# Side-chain swaps in a minibinder against a DUF924 protein

A lysine stood out at the edge of the binding site on the target, a DUF924 domain-containing protein from Gammaproteobacteria. Its long, positively charged side chain lay beside a largely helical surface rich in leucine and alanine. The binder was a three-helix miniprotein of 72 residues. All structures and effects on binding described here were computed, not measured.

Target sequence: MPLPDPHTLLDFWFGDSRTQAAAIPERMSFWFQPSSSDDAAVAERFADALALASGGHLTRWLANSDSRLALILTLDQAPRVIHRRRAEAFAHDGQALATALAGIKAGVDEQLGLAERAFFYMPLQHAEDPLVQRLSVARYQALVEAFPDHADIARSFLGHAREHAEIIERFGRYPHRNEVLERESTNEERAFLESGPRYGQ

Starting binder: MKKIKEYKGLDKLSKEEILKVFDNVLDQYLEDIFDKEIAKAAKRLFKKSFDEDLIKFIIDFLKEIIEEEKKK

A model of the two together, with the target as the first chain:
């Protein structure tokens, strides 16, 4: 059986936005407002990679910036699509976070384009910890500074990171995960859930 | 305390020994570039999310960190 190719996964996930920042606005709906056919395509393309990564068989992808990003997408993004509205969506967040932090320490993220870096940092944004959220916001702020010709696009990603950080500052966790994680919501969290974002979960 | 770049022979260690190495390496690695409290938080999240049955991933992840530190 052929092993998944990290570059094929990157080309699929990013399309033209991988190398052309101007293509990012057109790709936003695929990432953040996917159709059911978008979800089915992601599930089909990432299924083998997720199974291998879950078993610890894709550590070779740590070696390069592109392959490390593909591993991050496989561990952070694919489970959220494949296991939507289930606890399994979050099962690999620790591995994704470790992979991203090690890459940031090694400067691997600095070799990537705007959209690629935005997804490189998503595991930090997904962490239910106010201190890690401060690091998340700092990385997205650095994204704005790194791409001045596309600062409006980078500021959109920063805005989402700040919204996530505010939720974690307020509650210490994401209330929208409470049901699937079998966590009892507080009264404040229940009020928030009636009007607040769920981020596809 | 053993420095990150001094670890070797990870494939010969027991599961329990690997988990201890992982804990120590994470402390040093995360505290190298993050403040003490952020490093503690990140370590807690790593341990909460890591399945101990993923020992091969942990070994290979540690090897990559060790090799990075040897290049400095």
């Amino acid at each position: 059986m052929p092993l998944p190719d990290p570059h094929t996964l990157l080309d699929f996930w990013f399309g033209d936005s991988r190398t052309q920042a101007a293509a990012i606005p057109e790709r936003m709906s695929f990432w953040f407002q996917p159709s059911s056919s978008d979800d089915a395509a992601v599930a089909e393309r990432f299924a083998d990679a997720l199974a291998l990564a879950s078993g610890g068989h894709l550590t070779r992808w740590l070696a390069n910036s592109d392959s490390r990003l593909a591993l991050i997408l496989t561990l952070d993004q694919a489970p959220r699509v494949i296991h939507r509205r289930r606890a399994e969506a979050f099962a690999h967040d620790g591995q994704a976070l470790a992979t991203a932090l090690a890459g940031i320490k090694a400067g691997v993220d600095e070799q990537l384009g705007l959209a690629e870096r935005a997804f490189f940092y998503m595991p930090l944004q997904h962490a239910e910890d106010p201190l890690v959220q401060r690091l998340s916001v700092a990385r997205y702020q650095a994204l704005v500074e790194a791409f001045p010709d596309h600062a409006d696009i980078a500021r959109s990603f920063l805005g989402h990171a700040r919204e996530h950080a505010e939720i974690i500052e307020r509650f210490g966790r994401y209330p929208h995960r409470n049901e699937v994680l079998e966590r009892e919501s507080t009264n404040e969290e229940r009020a928030f859930l009636e009007s607040g974002p769920r981020y596809g979960q | 305390m053993k420095k990150i770049k001094e670890y070797k022979g990870l494939d010969k260690l027991s599961k329990e020994e690997i988990l201890k190495v992982f804990d120590n390496v994470l402390d040093q690695y995360l505290e190298d570039i993050f403040d003490k409290e952020i490093a503690k938080a990140a370590k807690r999240l790593f341990k909460k999310s890591f399945d101990e049955d993923l020992i091969k991933f942990i070994i290979d992840f540690l090897k990559e960190i060790i090799e990075e530190e040897k290049k400095k």

In the starting model, binder helix 1 met that lysine, K105, and the nearby target residue L101. Helix 2 ran from target L131 and D129 toward A98, and helix 3 covered target Q95, T59 and L62. Each candidate carried one swap in the binder and was compared with the parent, the best design at that point.

## D60→P

Binder D60, in helix 3, rested against target T59 and formed a hydrogen bond with it. With proline there, predicted affinity was lower. The candidate could not be placed reliably on the target. Proline lacks a hydrogen-bonding side chain and tends to disrupt helices, and either property may have contributed.

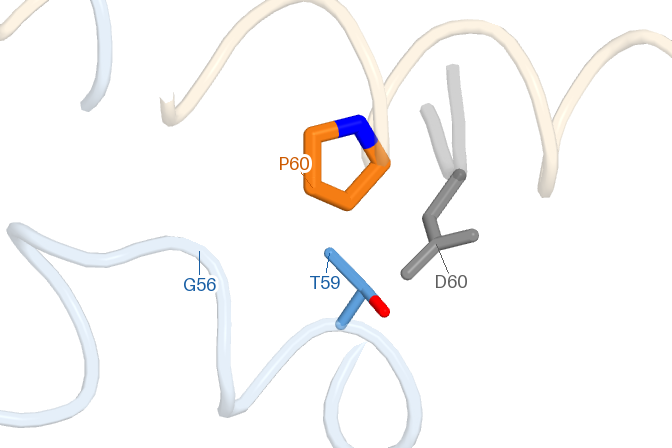
D60→P near target G56 and T59, with the old side chain in gray, the new one in orange and target residues in blue. In every panel, a dashed line is a polar contact in that particular model; a bond that most other predictions lack is treated as absent in the text.

## F46→N

In helix 2, binder F46 lay against target L97, A98 and L101. Replacing it with asparagine reduced predicted binding. No dependable model of the complex emerged, but a small polar amide was probably a poor substitute for a phenyl ring on this nonpolar patch.

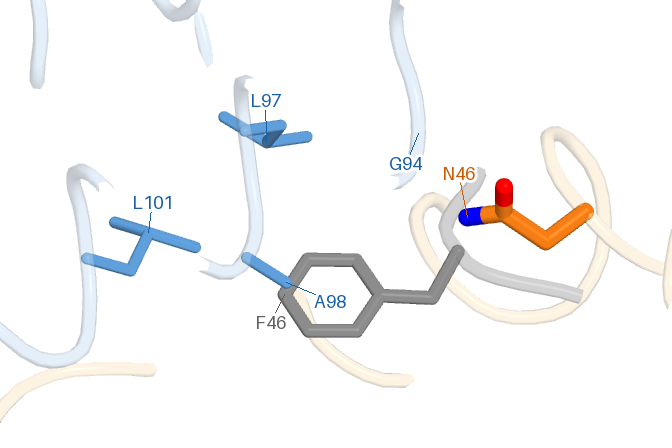
F46→N, overlaid on the parent's pose, with target G94, L97, A98 and L101.

## I33→Y

Binder I33, in helix 1, touched target K105. Tyrosine gave higher predicted affinity, and this candidate became the parent. Y33 kept the lysine contact, while binder F46 gained contact with target Q95 and binder F61 with target L62. The ring may have offered a broader surface to the lysine's hydrocarbon stem, although the gain could also have come from the adjustments elsewhere.

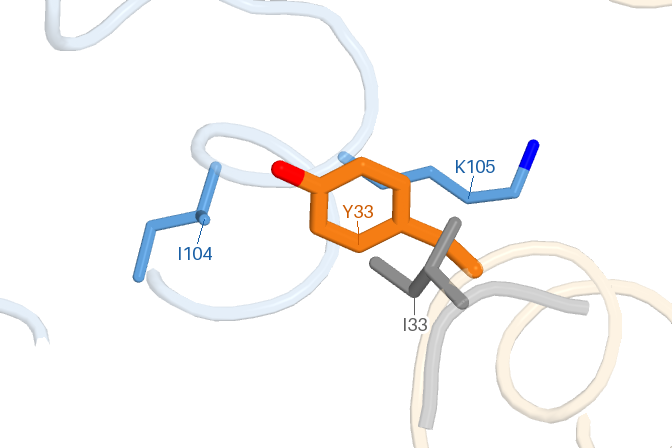
I33→Y beside target I104 and K105.

## D60→K

This swap reversed the charge of binder D60, the hydrogen-bond partner of target T59. Predicted binding was greatly reduced, and the binder's position became uncertain. A long, flexible lysine was presumably ill suited to the close polar contact that aspartate had made.

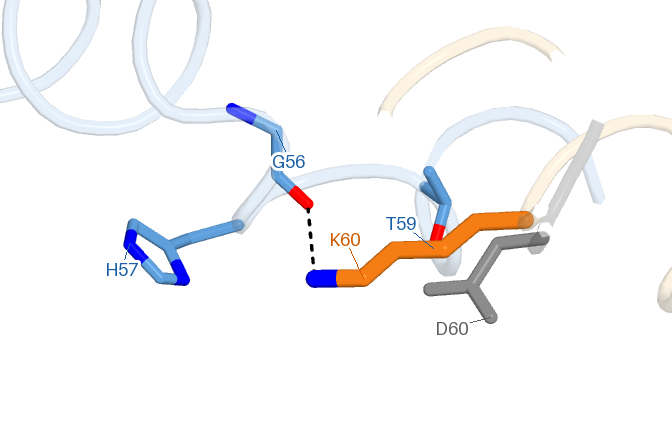
D60→K with target G56, H57 and T59.

## F46→Y

In the parent, binder F46 now sat against target G94, Q95 and A98. Tyrosine added just a hydroxyl to its ring. Predicted affinity was much lower, with no trustworthy pose to inspect. The ring may have fitted too closely against the target helix to accommodate an extra polar group.

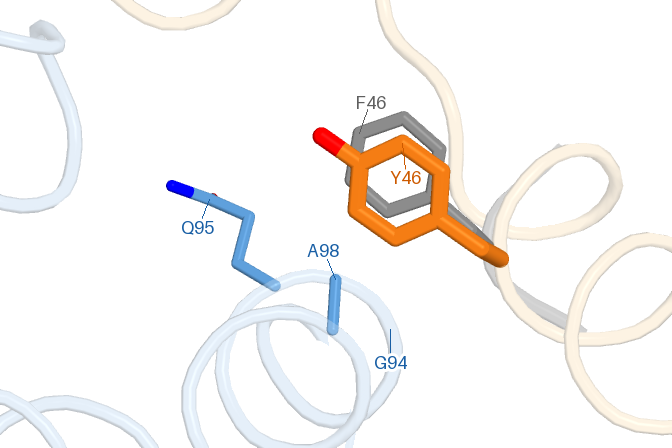
F46→Y with target G94, Q95 and A98.

## E37→F

Binder E37, in helix 2, only grazed target L131. Phenylalanine in its place sharply reduced predicted binding. The model settled on no clear arrangement, and the faint original contact did not explain so large a loss.

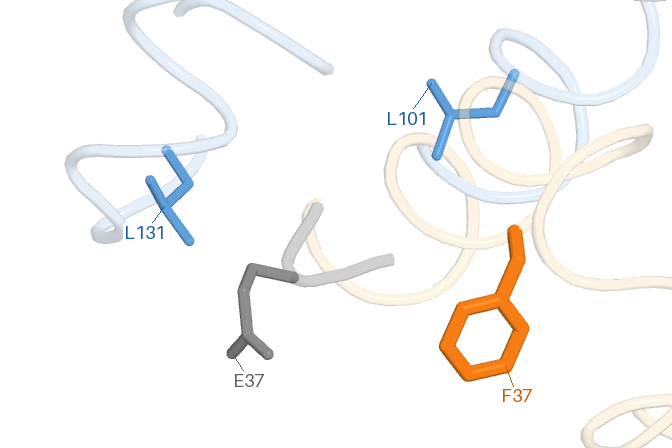
E37→F, superimposed on the parent's pose, near target L101 and L131.

## D32→Y

On helix 1, binder D32 leaned on target K105 and formed a salt bridge with it. The tyrosine candidate had far lower predicted affinity. Its contacts could not be assigned with confidence, but losing the negative charge opposite the lysine was a plausible cause.

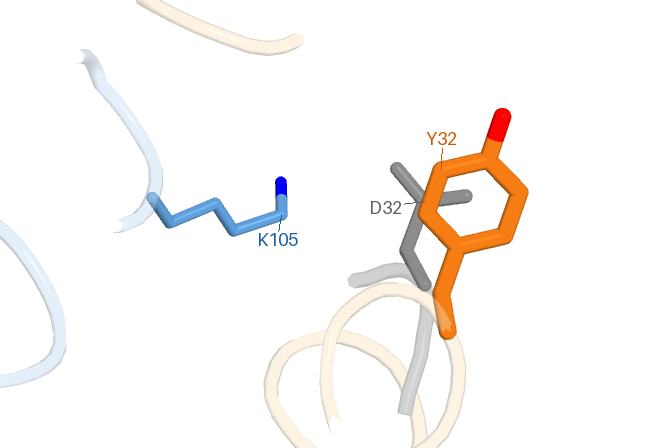
D32→Y opposite target K105.

## F61→Y

Binder F61, in helix 3, covered target L62, A98 and A102. Predicted binding was reduced when it became tyrosine. Y61 still touched target L62 and A98 and added a hydrogen bond to the A98 backbone, but no longer reached A102. Binder F57 gained contact with target G56, and binder D32 lost its packing against target K105. The new bond may not have repaid the cost of stripping water from a hydroxyl in nonpolar surroundings.

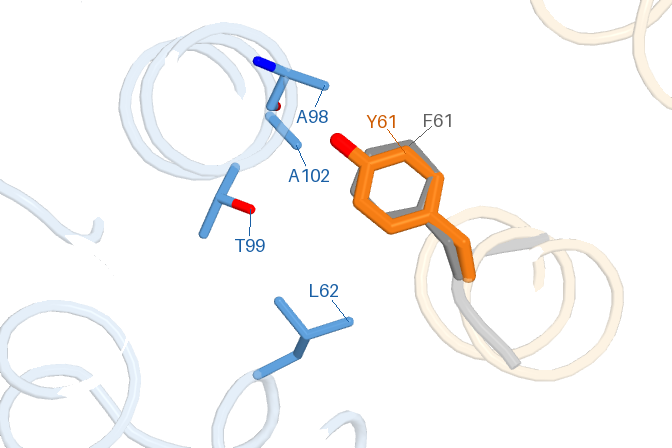
F61→Y among target L62, A98, T99 and A102.

## F34→P

From the loop after helix 1, binder F34 reached a hydrophobic cluster of target L101, I104 and L135. Proline lowered predicted affinity. P34 made no lasting contact, and binder Y29 lost its hydrogen bond to the backbone of target A102. Other contacts shifted, with binder Y33 reaching target L135 and binder F46 reaching target L101, but these apparently did not make up for the missing ring.

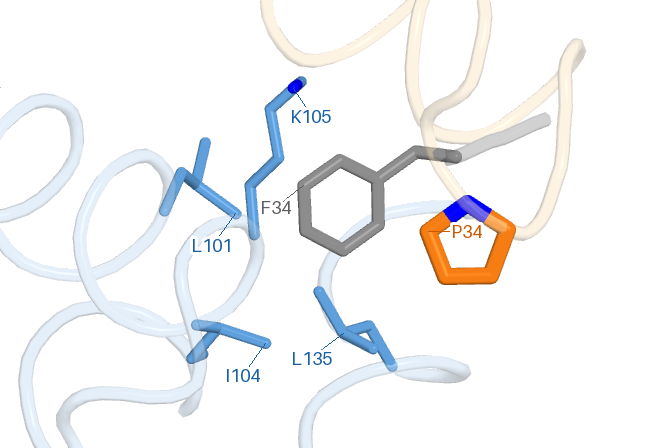
F34→P with target L101, I104, K105 and L135.

## E68→P

Binder E68, late in helix 3, made only marginal contact with target A106. The swap to proline reduced predicted binding. P68 had no consistent partner, binder D32 lost both its packing and its salt bridge with target K105, and binder F46 lost contact with target G94. Proline may have disturbed the helix and thereby altered how the rest of the binder sat.

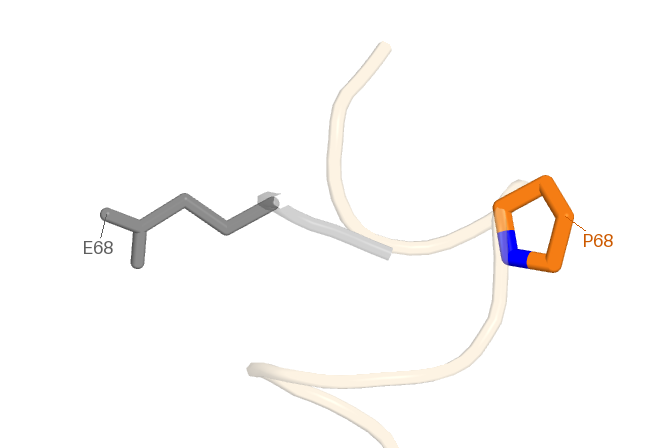
E68→P, with the parent laid onto the candidate's pose and no target residue near enough to draw.

## D60→N

Asparagine replaced binder D60, putting a neutral group of similar size where aspartate had bonded to target T59. Predicted binding was improved, and the swap joined Y33 in the parent.

N60 still rested on target T59 but hydrogen-bonded to the backbone of target G56. Unlike a carboxylate, an amide can donate a hydrogen bond, which may have suited this loop. Farther away, binder L30 and I38 gained contact with target L101, and I38 with target V132. Binder S49 lost its bond to the backbone of target G94, and binder D32 kept only its salt bridge to target K105, so the effect was not necessarily local.

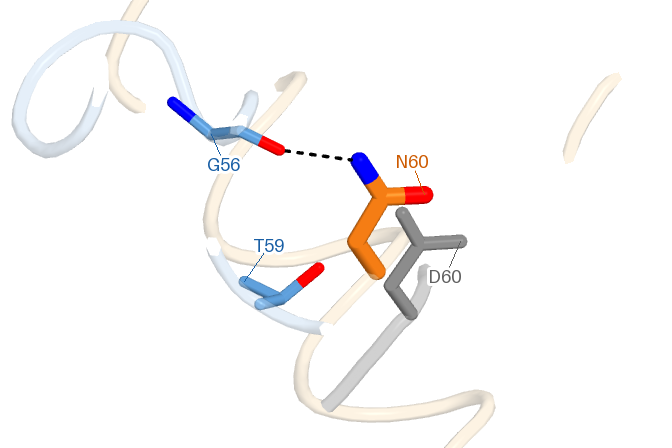
D60→N beside target G56 and T59.

## L45→Y

Binder L45, in helix 2, contacted target L97. With tyrosine at this position, predicted affinity was much lower. Y45 touched target L97, A127 and D129, while binder I38 lost contact with target V132. Although it reached more residues, the larger side chain may have crowded the target loop and shifted helix 2.

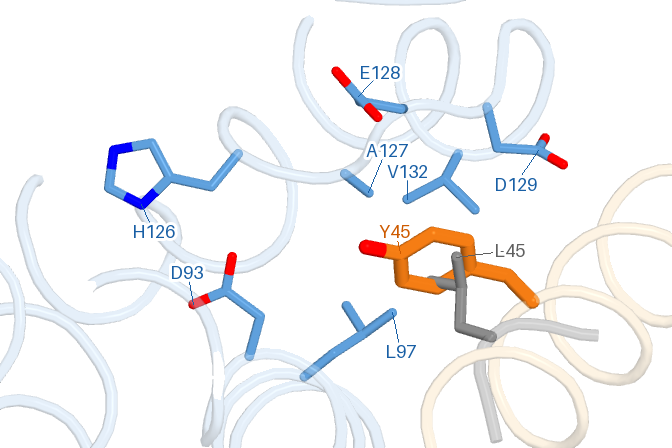
L45→Y, with the parent laid onto the candidate's pose, among target residues including L97, A127, D129 and V132.

## D32→P

Binder D32, still paired by charge with target K105, was changed to proline. A large reduction in predicted binding followed, and no reliable complex was obtained. Like tyrosine, proline removed the charge needed for the salt bridge, and it may also have distorted helix 1.

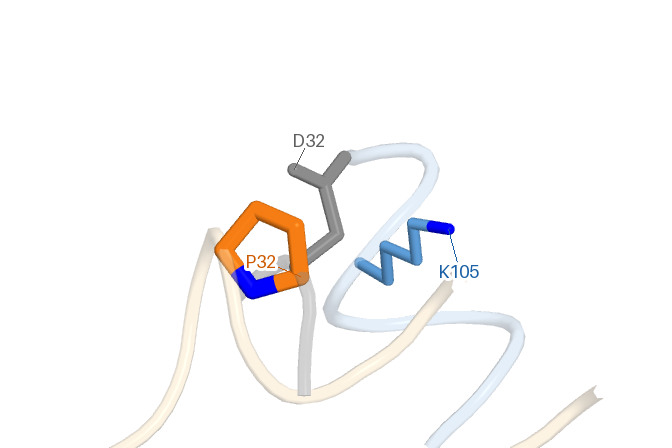
D32→P opposite target K105.

## E64→F

In helix 3, binder E64 lay against target L62. Predicted affinity was higher with phenylalanine, which was carried forward alongside Y33 and N60. F64 retained the contact with target L62 and extended it to A63. A hydrophobic ring probably matched these two nonpolar side chains better than a charged glutamate had.

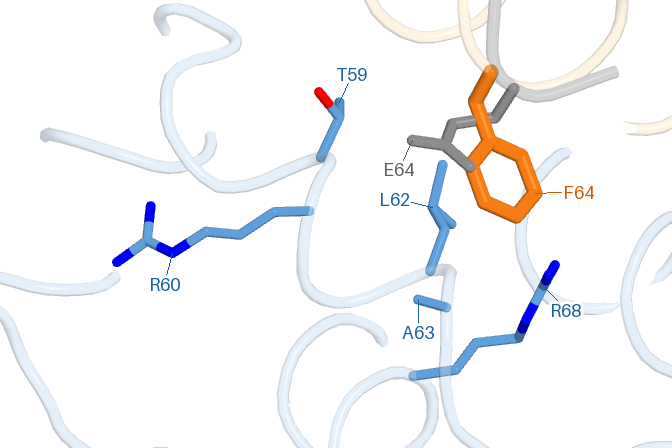
E64→F with target T59, R60, L62, A63 and R68.

## L30→E

Binder L30, in helix 1, made a hydrophobic contact with target L101. Glutamate left predicted binding greatly reduced. The candidate had no well-defined position on the target. Burying a charge against leucine would be costly, and the swap may also have weakened the binder's own core.

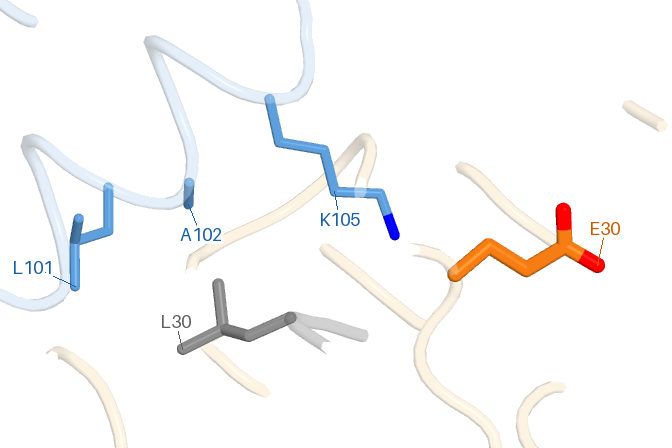
L30→E, overlaid on the parent's pose, near target L101, A102 and K105.

## N60→M

Binder N60 touched target T59 and bonded to the backbone of target G56. Exchanging it for methionine gave lower predicted affinity. M60 spread over target G56, L58 and T59 without a hydrogen bond. Binder F61 gained target T99 and A102, but binder F57 lost target G56 and T59, and binder D53 lost target G55. Together with the proline and lysine results, this suggested that position 60 needed a short, hydrogen-bonding side chain.

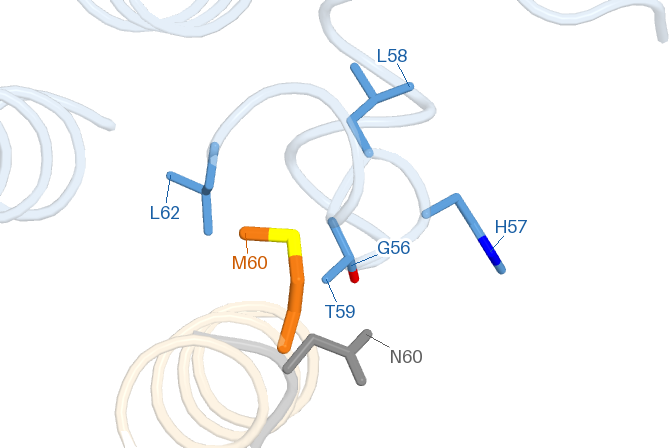
N60→M with target G56, H57, L58, T59 and L62.

## F46→W

Tryptophan replaced binder F46, whose ring lay on target G94, Q95 and A98. Predicted binding was strongly reduced. W46 formed a hydrogen bond to the backbone of target G94 and touched G94, L97 and A98, but left Q95. Binder I38 also lost contact with target L101. Since asparagine and tyrosine had fared poorly too, this spot appeared to favor both the size and the nonpolar character of phenylalanine.

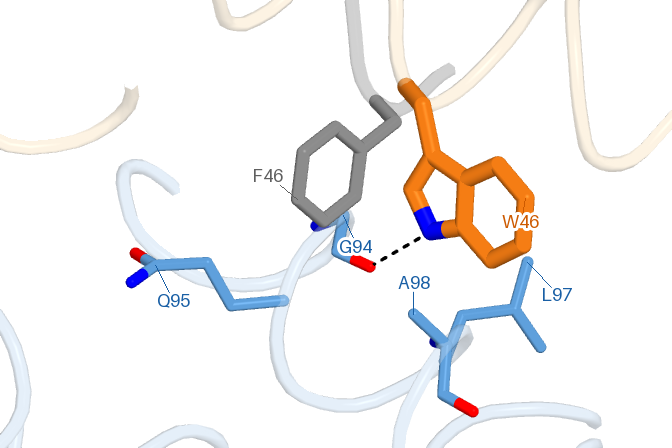
F46→W with target G94, Q95, L97 and A98.

## The design with I33→Y, D60→N and E64→F

The best design combined these three swaps. Its predicted affinity was much higher than that of the starting binder, and its interface was modelled with confidence.

Final binder: MKKIKEYKGLDKLSKEEILKVFDNVLDQYLEDYFDKEIAKAAKRLFKKSFDEDLIKFIINFLKFIIEEEKKK

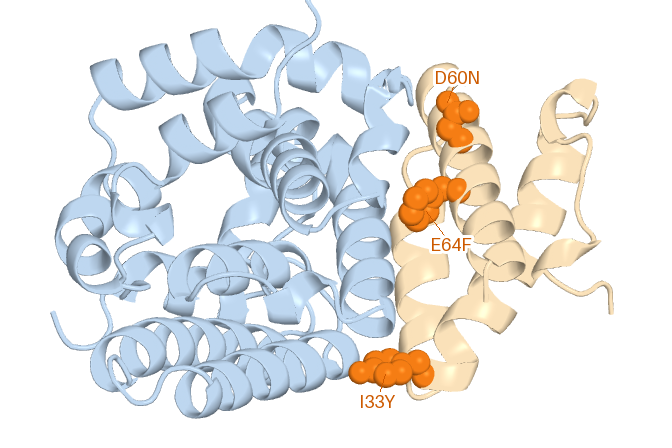
The whole final complex, with the target in pale blue, the binder in pale orange and the side chains changed from the start as orange spheres.

## What the predictions favored

The predictions favored a hydrophobic binder face with a few well-placed polar groups. Binder L30 and F34 covered target L101, with F34 also reaching I104 and L135. Phenylalanine was the best residue tried at binder positions 46 and 61, around target A98, and at position 64, against target L62 and A63. Target K105 was best served by an acid at binder position 32 and a tyrosine at 33. Near target G56 and T59, position 60 favored a short hydrogen-bonding side chain, with asparagine ahead of aspartate.

Binder Y29, I38 and F57 also packed against the target, and binder R44 formed a salt bridge with target D129. These positions were never varied, so their preferences remained untested.

The predictions disfavored polar or charged replacements at binder positions 30, 46 and 61, larger rings at 46, tyrosine in place of L45, phenylalanine in place of E37, loss of the acid at 32, and proline wherever it was tried. An added hydrogen bond or a wider reach did not by itself improve predicted binding, which appeared to depend more on matching each side chain's size and polarity to the surface it faced.